# Mutations in a nanobody designed against a Rhodovulum helix-turn-helix domain-containing protein

The target is a helix-turn-helix domain-containing protein from Rhodovulum, with the sequence: MTDSYPKPPAHAAPYVDILGSALAVRFLMAFGGAELYWAENPGERSRVVQIVGVDLASALARADLPPRVPLAKPWLAACLAHEGLSVAEIARTLHASDVAVRGWLRKNPYRPSPAMWGDA

The starting binder, a nanobody numbered sequentially along its chain, is: QVQLQESGGGLVQSGGSLRLSCAASRNISEINRMGWYRQAPGNQRELVASIARFDIIFYVDSVKGRFTISRDIAENTVYLQMNSLNPEDTAVYYCKGFLRTRYGSTTYWGKGTQVTVSS

This is the structural model for those sequences.
């Protein structure tokens, strides 16, 4: 059984396939929009290795991914809402406005219920 | 079903420290978000600190810099280290857990532990 995380968009899907949902969220929050050099044998000082470990960093390098990491903020917002974060908390975490976050969550099939965390 | 049990409350002088523990009956790596709320007499229960699975941590402004939330997967416990306590921190402290599965989501509360800070 897969977890109930929101399904990633096509541009983020390869990262989720390689890393799993939790590490993909951490990775995309750290590197979304950045241009990365994909070293097949990354060293311990690599920022990617520090987040996902050497084996998964190597797997990413072998996956023929584009050098620019996708932003995927609407999907990240849905994932954080799945974890119980409020709109305000998601906005702070993703460096976005409350209005943008509400818009992303409205268009996503997953939406936080009124009884979720941090609402008051 | 998750049960949460708080411990570590008590009476402490102003400026002192306490460490609260919240033991969970379920592996806390499976719990999406855990946190601490407090309720003083006559007030509504308010968020103090929380930690979500991506190590995403939030503090209310009044405790920032003084309180630290952490978790220990091996001990299946979430901690709240409270330093530089003042009488305004006096309250019952409740552990809260939020669990989302493919079948839905549920909020769990502990029974609370009293923290009293004397002047």

All structures and statements about binding here come from computation rather than experiment.

## Trial 1: R53P + R100L

In the starting binder, R53 in CDR2 forms a salt bridge with target E83, while R100 in CDR3 lies against target H82 and hydrogen-bonds to its backbone. Once R53P + R100L is introduced, the nanobody is predicted to become a far weaker binder. No reliable binding arrangement emerges. Neither new side chain can donate a hydrogen bond or pair with an acid, which may explain the loss. The starting design is kept.

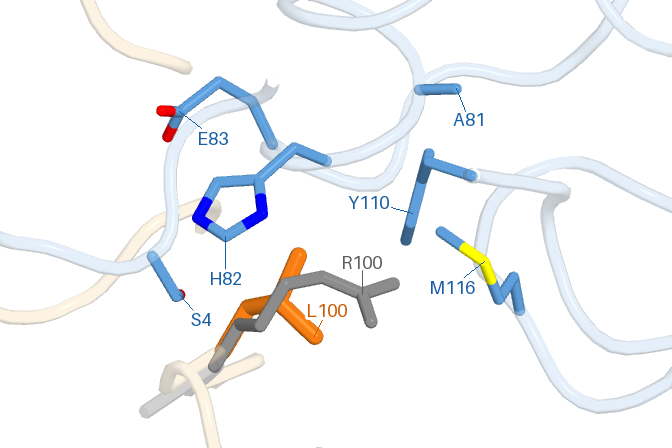
R100L near target H82 and E83, with the variant laid onto the earlier pose; in close-ups, old side chains are gray, new ones orange and target residues blue. Here and below, any dashes link polar atoms that lie close in one sampled model; some don't hold up in repeat predictions, and the text doesn't count them.

## Trial 2: R33K + R53G + I56V + F58N

Binder R33 in CDR1 bonds to the target's G84 backbone, pairs with E89 and touches W117. In CDR2, R53 pairs with target E83, I56 contacts target L80 and L85, and F58 contacts target L85 and E89. With these mutations, the binder is predicted to bind more avidly, and it becomes the best design so far.

The binder shifts. K33 keeps the G84 and E89 bonds and meets target L85, while G53 only grazes target E83. V56 moves to target T93, and N58 rests against target E89. Binder S50 gains a hydrogen bond to that glutamate and F54 reaches target C79, although several contacts with target M116 and W117 disappear. Smaller side chains may let CDR2 settle better against the helices, but no single mutation can be credited.

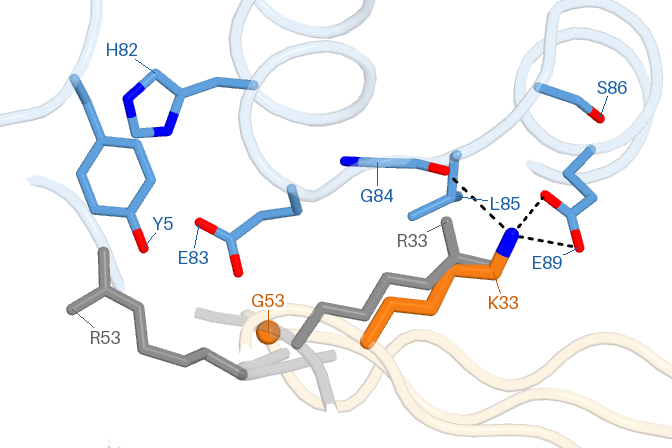
R33K and R53G beside target E83, G84, L85 and E89.

## Trial 3: N58F + F98Y + R102N + G104S

Binder N58 touches target E89. In CDR3, F98 lies against target E83 and G84, R102 rests on target W117, and G104 brushes the same tryptophan. Due to these mutations, the predicted interaction is undermined.

In a shifted pose, F58 meets target R92, Y98 target G84 and W117, and N102 target D3, while S104 has no steady partner. The hydrogen bonds from binder S50 to target E89 and binder R100 to target H82 vanish, probably outweighing the new contacts. The set is discarded.

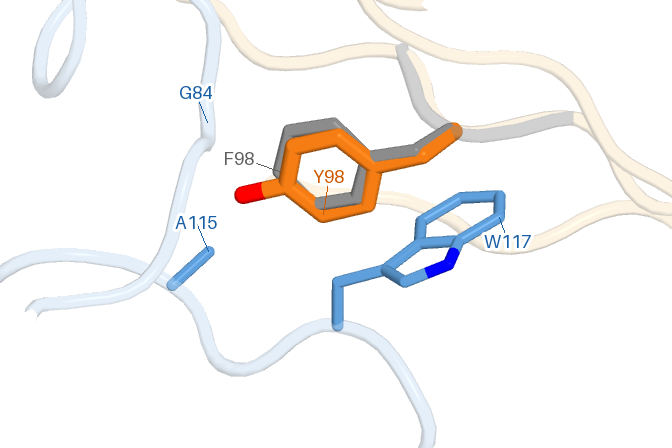
F98Y near target G84 and W117, with the old binder laid onto the new pose.

## Trial 4: S50F + R102I

Binder S50 in CDR2 hydrogen-bonds to target E89, and R102 lies on target W117. Once S50F + R102I is introduced, the nanobody becomes a weaker binder in the model.

The binder moves, with F50 touching target L85 and E89, N58 leaving that glutamate, and I102 finding no lasting contact. Phenylalanine cannot replace a hydroxyl's bond to a carboxylate, and isoleucine lacks arginine's reach, so either could contribute. Neither is kept.

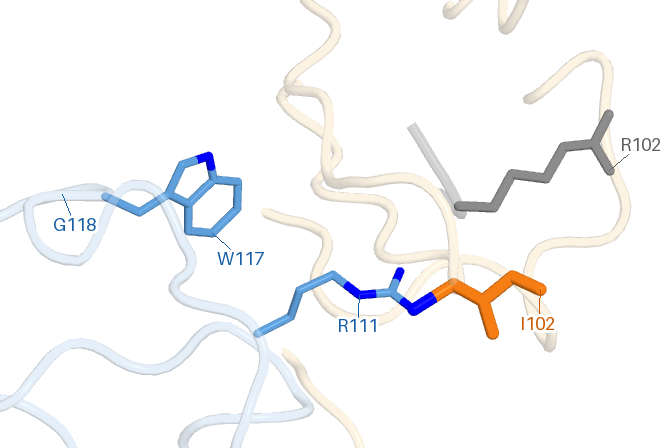
R102I near target R111, W117 and G118.

## Trial 5: I31L + G53R + N58I + T107A

Binder I31 in CDR1 and T107 in CDR3 have no steady target contacts, G53 skims target E83, and N58 touches target E89. With these mutations, the binder is expected to bind far less avidly, and they are dropped. The model cannot place it with confidence. Added bulk at 53 or a nonpolar group beside the glutamate might disturb CDR2, but the cause is unresolved.

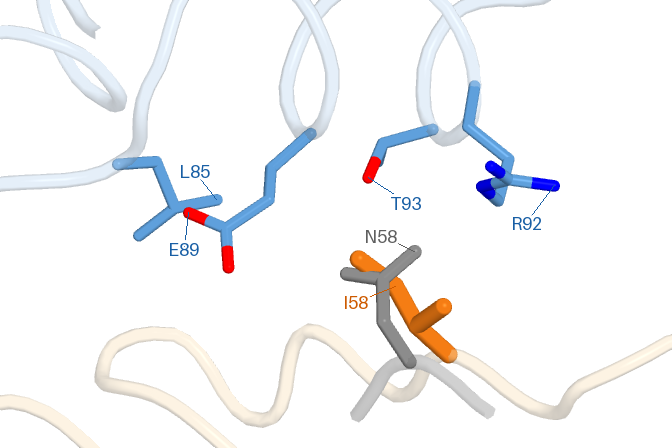
N58I among target L85, E89, R92 and T93.

## Trial 6: S105A + T106N

Binder S105 and T106 lie in CDR3, and neither touches the target consistently. Due to S105A + T106N, the computed interaction is reinforced, giving a new best design so far. The pose changes, yet neither new residue gains a steady partner. The contacts do not explain the improvement, which might arise indirectly through the loop's shape.

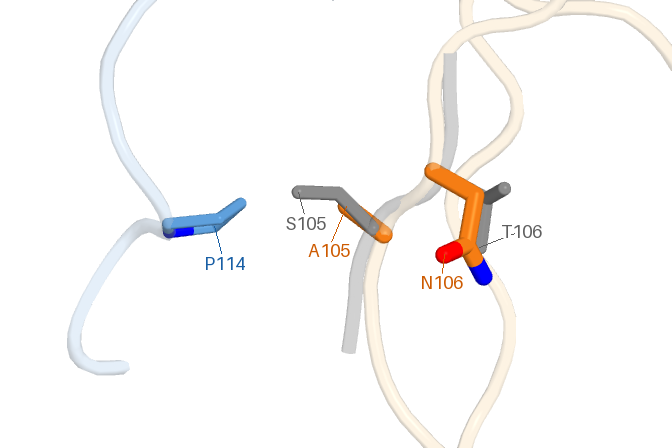
S105A and T106N near target P114, with the old binder laid onto the new pose.

## Trial 7: R100Y

Binder R100 touches target D3 and H82 and hydrogen-bonds to the H82 backbone. Once R100Y is introduced, the nanobody is expected to become a much weaker binder. No dependable pose is found, and arginine stays. This lone mutation shows that the position matters: a rigid, neutral ring apparently cannot replace a flexible, charged donor reaching a backbone carbonyl near a helix end.

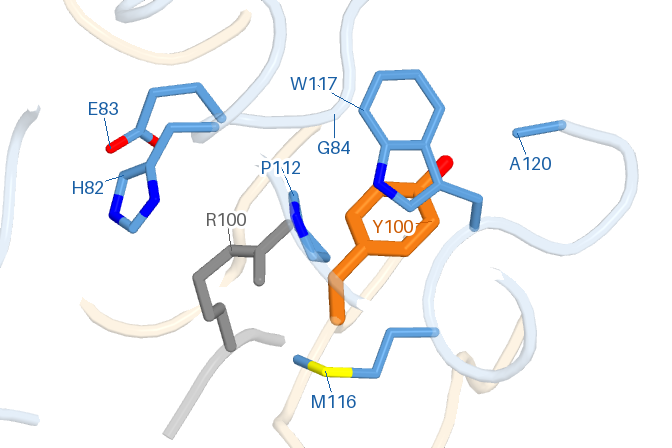
R100Y near target H82, E83 and P112.

## Trial 8: S50H

Binder S50 supplies a hydrogen bond to target E89. With S50H, the binder is predicted to bind the target far less avidly. H50 touches the glutamate without bonding to it, and binder N58 loses its contact there. The same losses accompanied phenylalanine in trial 4, suggesting that even a polar ring is too bulky for this spot. Serine is retained.

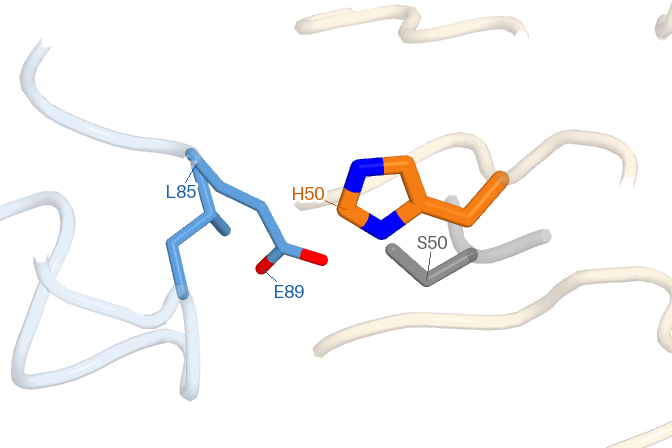
S50H beside target L85 and E89.

## Trial 9: K96S

Binder K96, at the base of CDR3, only brushes target W117 and G118. Due to K96S, the modelled interaction is reinforced, and this variant becomes the best design so far.

S96 has no steady target contact, but the binder repositions. The backbone of binder Y59 gains a hydrogen bond to target R92, and binder R102 lies against target W117, while binder V56 leaves target L85. Removing a long, charged side chain that does little at the interface plausibly allows a better fit elsewhere.

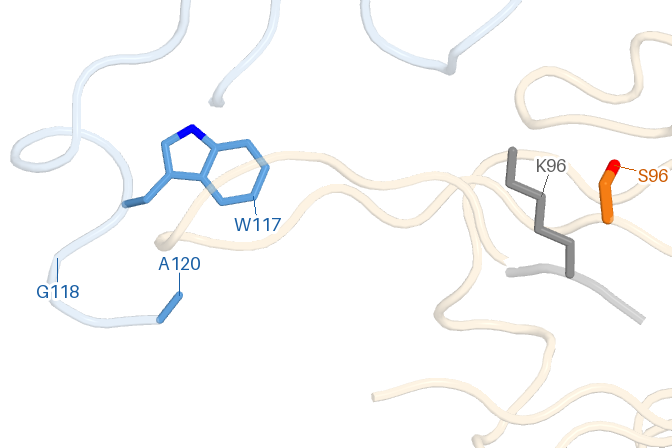
K96S near target W117, G118 and A120.

## Trial 10: Y59D + F98K

Binder Y59 in CDR2 bonds through its backbone to target R92, and F98 covers target E83 and G84. Once Y59D + F98K is introduced, the nanobody is predicted to become a far weaker binder, and the pair is rejected. Its placement is uncertain. Aspartate could in principle keep a backbone bond, so the cause may be altered local structure or the loss of a flat ring over the target's glycine.

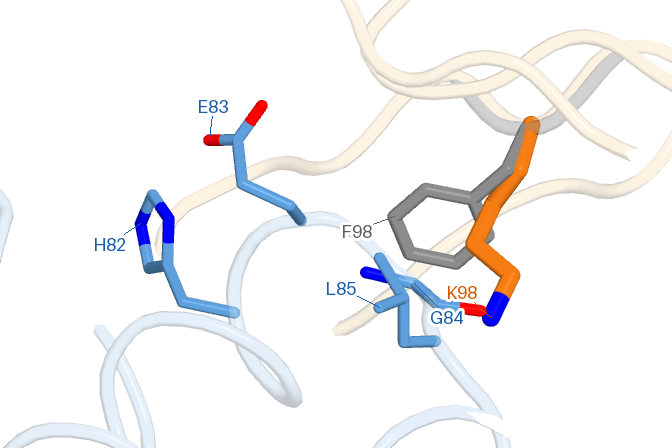
F98K near target E83 and G84, with the variant laid onto the earlier pose.

## Trial 11: R100G

Binder R100 now contacts target H82 and P112, still bonding to the H82 backbone. With R100G, the binder is expected to bind much less avidly. No convincing complex forms in the model, and the mutation is dropped. Since both glycine and tyrosine fare badly alone, arginine's combination of reach and hydrogen bonding probably matters more than size itself.

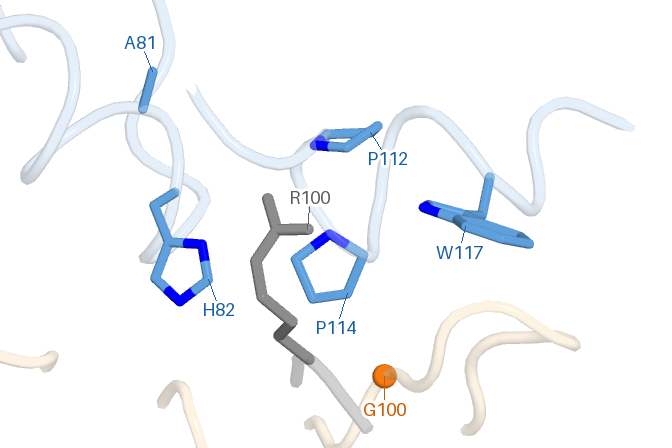
R100G near target A81, H82 and P112.

## Trial 12: N32Q + G53R + V56I + F98L

Binder N32 in CDR1 hydrogen-bonds to target E83, which G53 grazes. V56 touches target M29 and T93, and F98 touches target E83 and G84. Due to these mutations, the predicted interaction is severely undermined, leaving no trustworthy pose. The mutations at 32, 53 and 98 all alter the surroundings of target E83, so their combined effect may spoil its fit. None is carried forward.

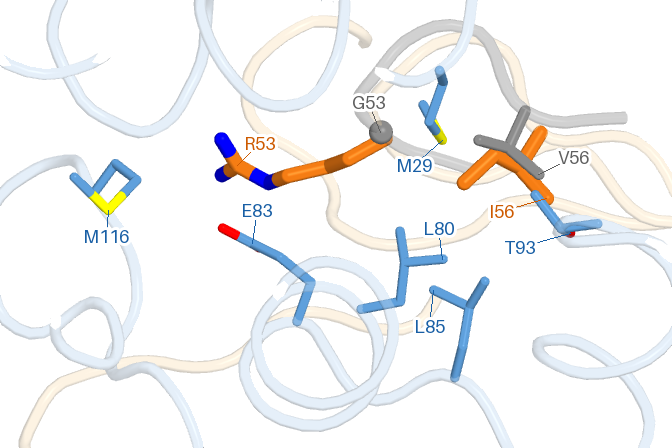
V56I and G53R near target M29, L80, E83 and T93.

## Trial 13: K33R + G53R + V56I + N58V

Binder K33 bonds to the target's G84 backbone and E89 and touches L85. G53 skims target E83, V56 meets target M29 and T93, and N58 touches target E89 and hydrogen-bonds to T93. Once these mutations are introduced, the nanobody becomes a much weaker binder in the prediction.

R33 preserves the lysine's bonds and R53 regains the salt bridge with target E83, but the pose shifts. I56 moves to target L80, and V58 scarcely reaches target L85. Binder S50 loses its bond to target E89, and binder F54 loses target V25 and C79. The restored salt bridge apparently cannot repay the poorer seating of CDR2, and the set is discarded.

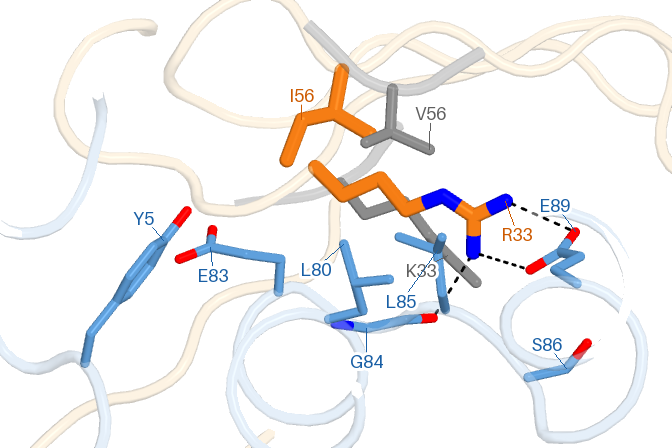
K33R and V56I near target L80, G84, L85 and E89.

## Trial 14: G53S + V56I + Y59V + R100K

Binder G53 lies marginally against target E83, and V56 against target M29 and T93. Y59 makes its backbone bond to target R92, and R100 holds target H82 and touches P112. With these mutations, the binder is predicted to bind far less avidly, so they are not kept.

Several new contacts look favorable. S53 hydrogen-bonds to target E83, I56 adds target L80 and L85, and K100 keeps the H82 bond while adding one to target Y110. However, the binder shifts, V59 lets go of the target, and K33 loses target G84 and L85. These losses seem to count for more than the gains.

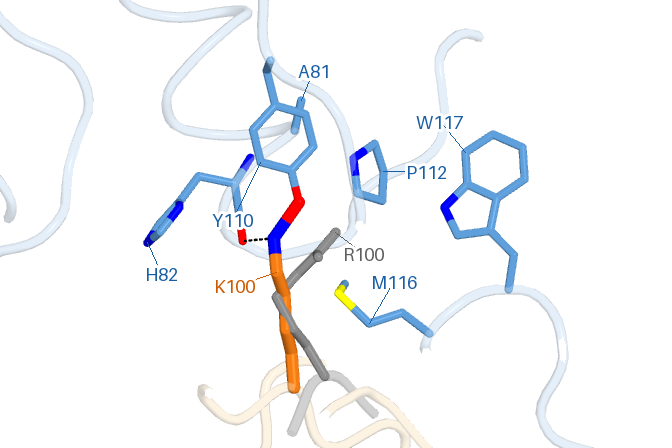
R100K near target H82, Y110, P112 and M116.

## Trial 15: G53V + R102Y

Binder G53 is in slight contact with target E83, and R102 rests on target W117. Due to G53V + R102Y, the computed interaction is greatly undermined, and the pair is rejected. No binding mode is well supported. Branched valine may not fit where glycine does, although the tyrosine could equally be responsible.

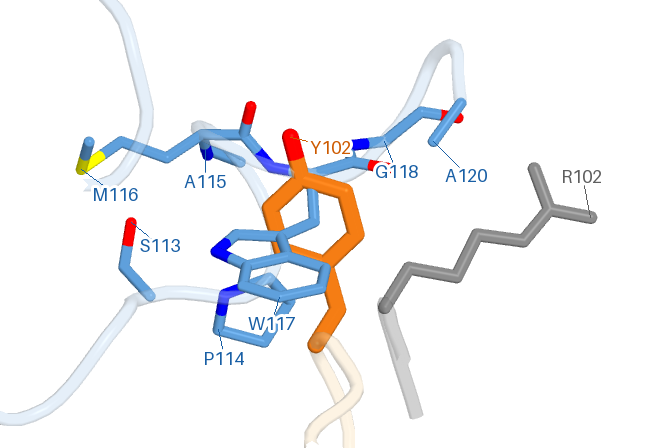
R102Y near target M116 and W117, with the variant laid onto the earlier pose.

## Trial 16: K33N + D55L

Binder K33 links the target's G84 backbone and E89, while D55 in CDR2 forms a salt bridge with target R26. Once K33N + D55L is introduced, the nanobody is expected to become a far weaker binder. The model finds no secure placement, plausibly because both salt bridges become impossible and asparagine is too short to span lysine's partners. Both original residues stay.

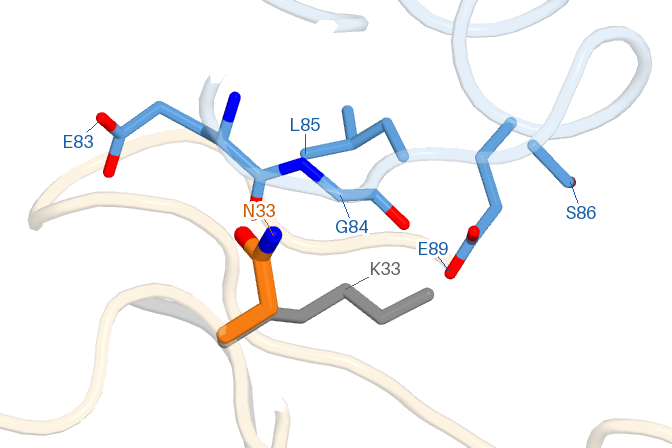
K33N near target G84, L85 and E89, with the variant laid onto the earlier pose.

## Trial 17: F54V + D55G + V56L + R100Y

Binder F54 in CDR2 nestles among target Y5, A22, V25, C79, L80 and E83. D55 pairs with target R26, V56 touches target M29 and T93, and R100 engages target H82 and P112. With these mutations, the binder is predicted to bind much less avidly, and they are dropped. Its position is unresolved. Valine would probably underfill the phenylalanine's largely hydrophobic niche, but R100Y was already very damaging alone, so the others cannot be judged.

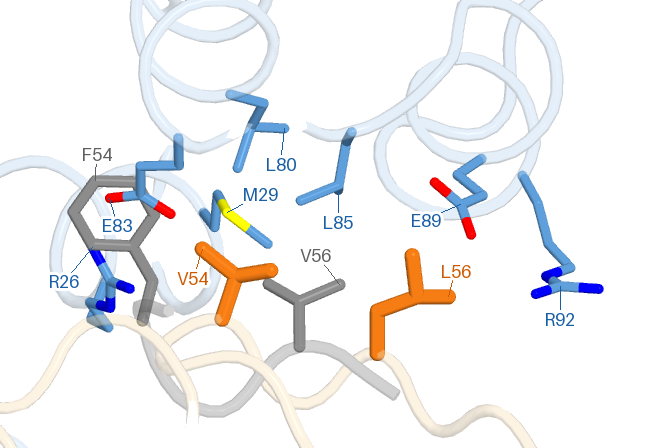
F54V and V56L near target R26, M29, L80 and E83.

## Trial 18: N32Q + S96K

Binder N32 touches and hydrogen-bonds to target E83, whereas S96 has no steady partner. Due to N32Q + S96K, the predicted interaction is strongly undermined, with no credible pose, and neither mutation is kept. Restoring lysine presumably reverses the gain of trial 9, and the longer glutamine may additionally misplace the amide that meets the target's glutamate.

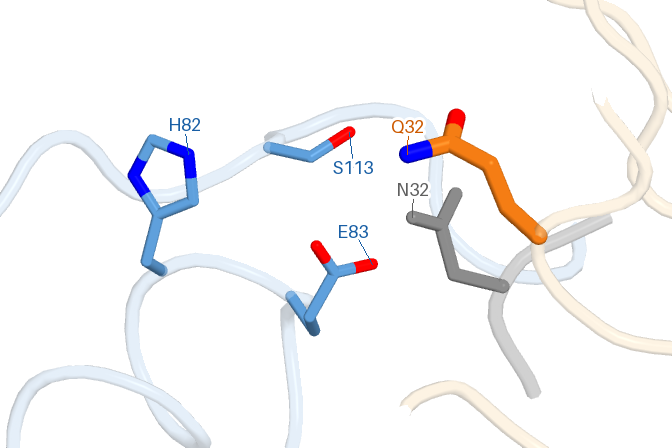
N32Q near target H82, E83 and S113.

## The final design

The best design overall comes from trial 9 and carries R33K + R53G + I56V + F58N + K96S + S105A + T106N. It is predicted to bind far better than the starting nanobody, with a confidently modelled interface.

Its sequence is: QVQLQESGGGLVQSGGSLRLSCAASRNISEINKMGWYRQAPGNQRELVASIAGFDVINYVDSVKGRFTISRDIAENTVYLQMNSLNPEDTAVYYCSGFLRTRYGANTYWGKGTQVTVSS

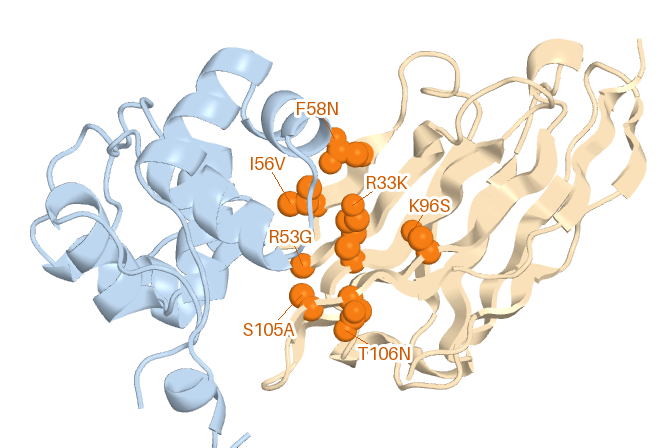
The final complex, with the target pale blue, the binder pale orange and side chains that differ from the start as orange spheres.

## What the target wants from a binder

The predictions favor polar anchors around the target's H82 to E89 stretch, where one helix turns into the next. Binder R100 supplies a long, charged donor to the H82 backbone, N32 a short amide for E83, and K33 a long cation linking G84 and E89. Binder S50 offers E89 a small hydroxyl, and N58 lies beside it while bonding to target T93. Single mutations support the choices at 50 and 100 most directly.

Around these anchors, the favored design places aromatic F54 in the niche near target V25, C79 and L80, aromatic F98 over target G84, and compact V56 against target M29. Binder D55 and framework D61 pair with target R26 and R92, the Y59 backbone also bonds to that R92, and R102 rests on target W117. These preferences are less certain, since none was tested alone.

The predictions favor small residues at binder positions 96 and, more tentatively, 53, while CDR3 changes such as S105A + T106N can help without direct contact. They disfavor rings at 50, tyrosine or glycine at 100, and mutations that add contacts at the cost of the established hydrogen bonds.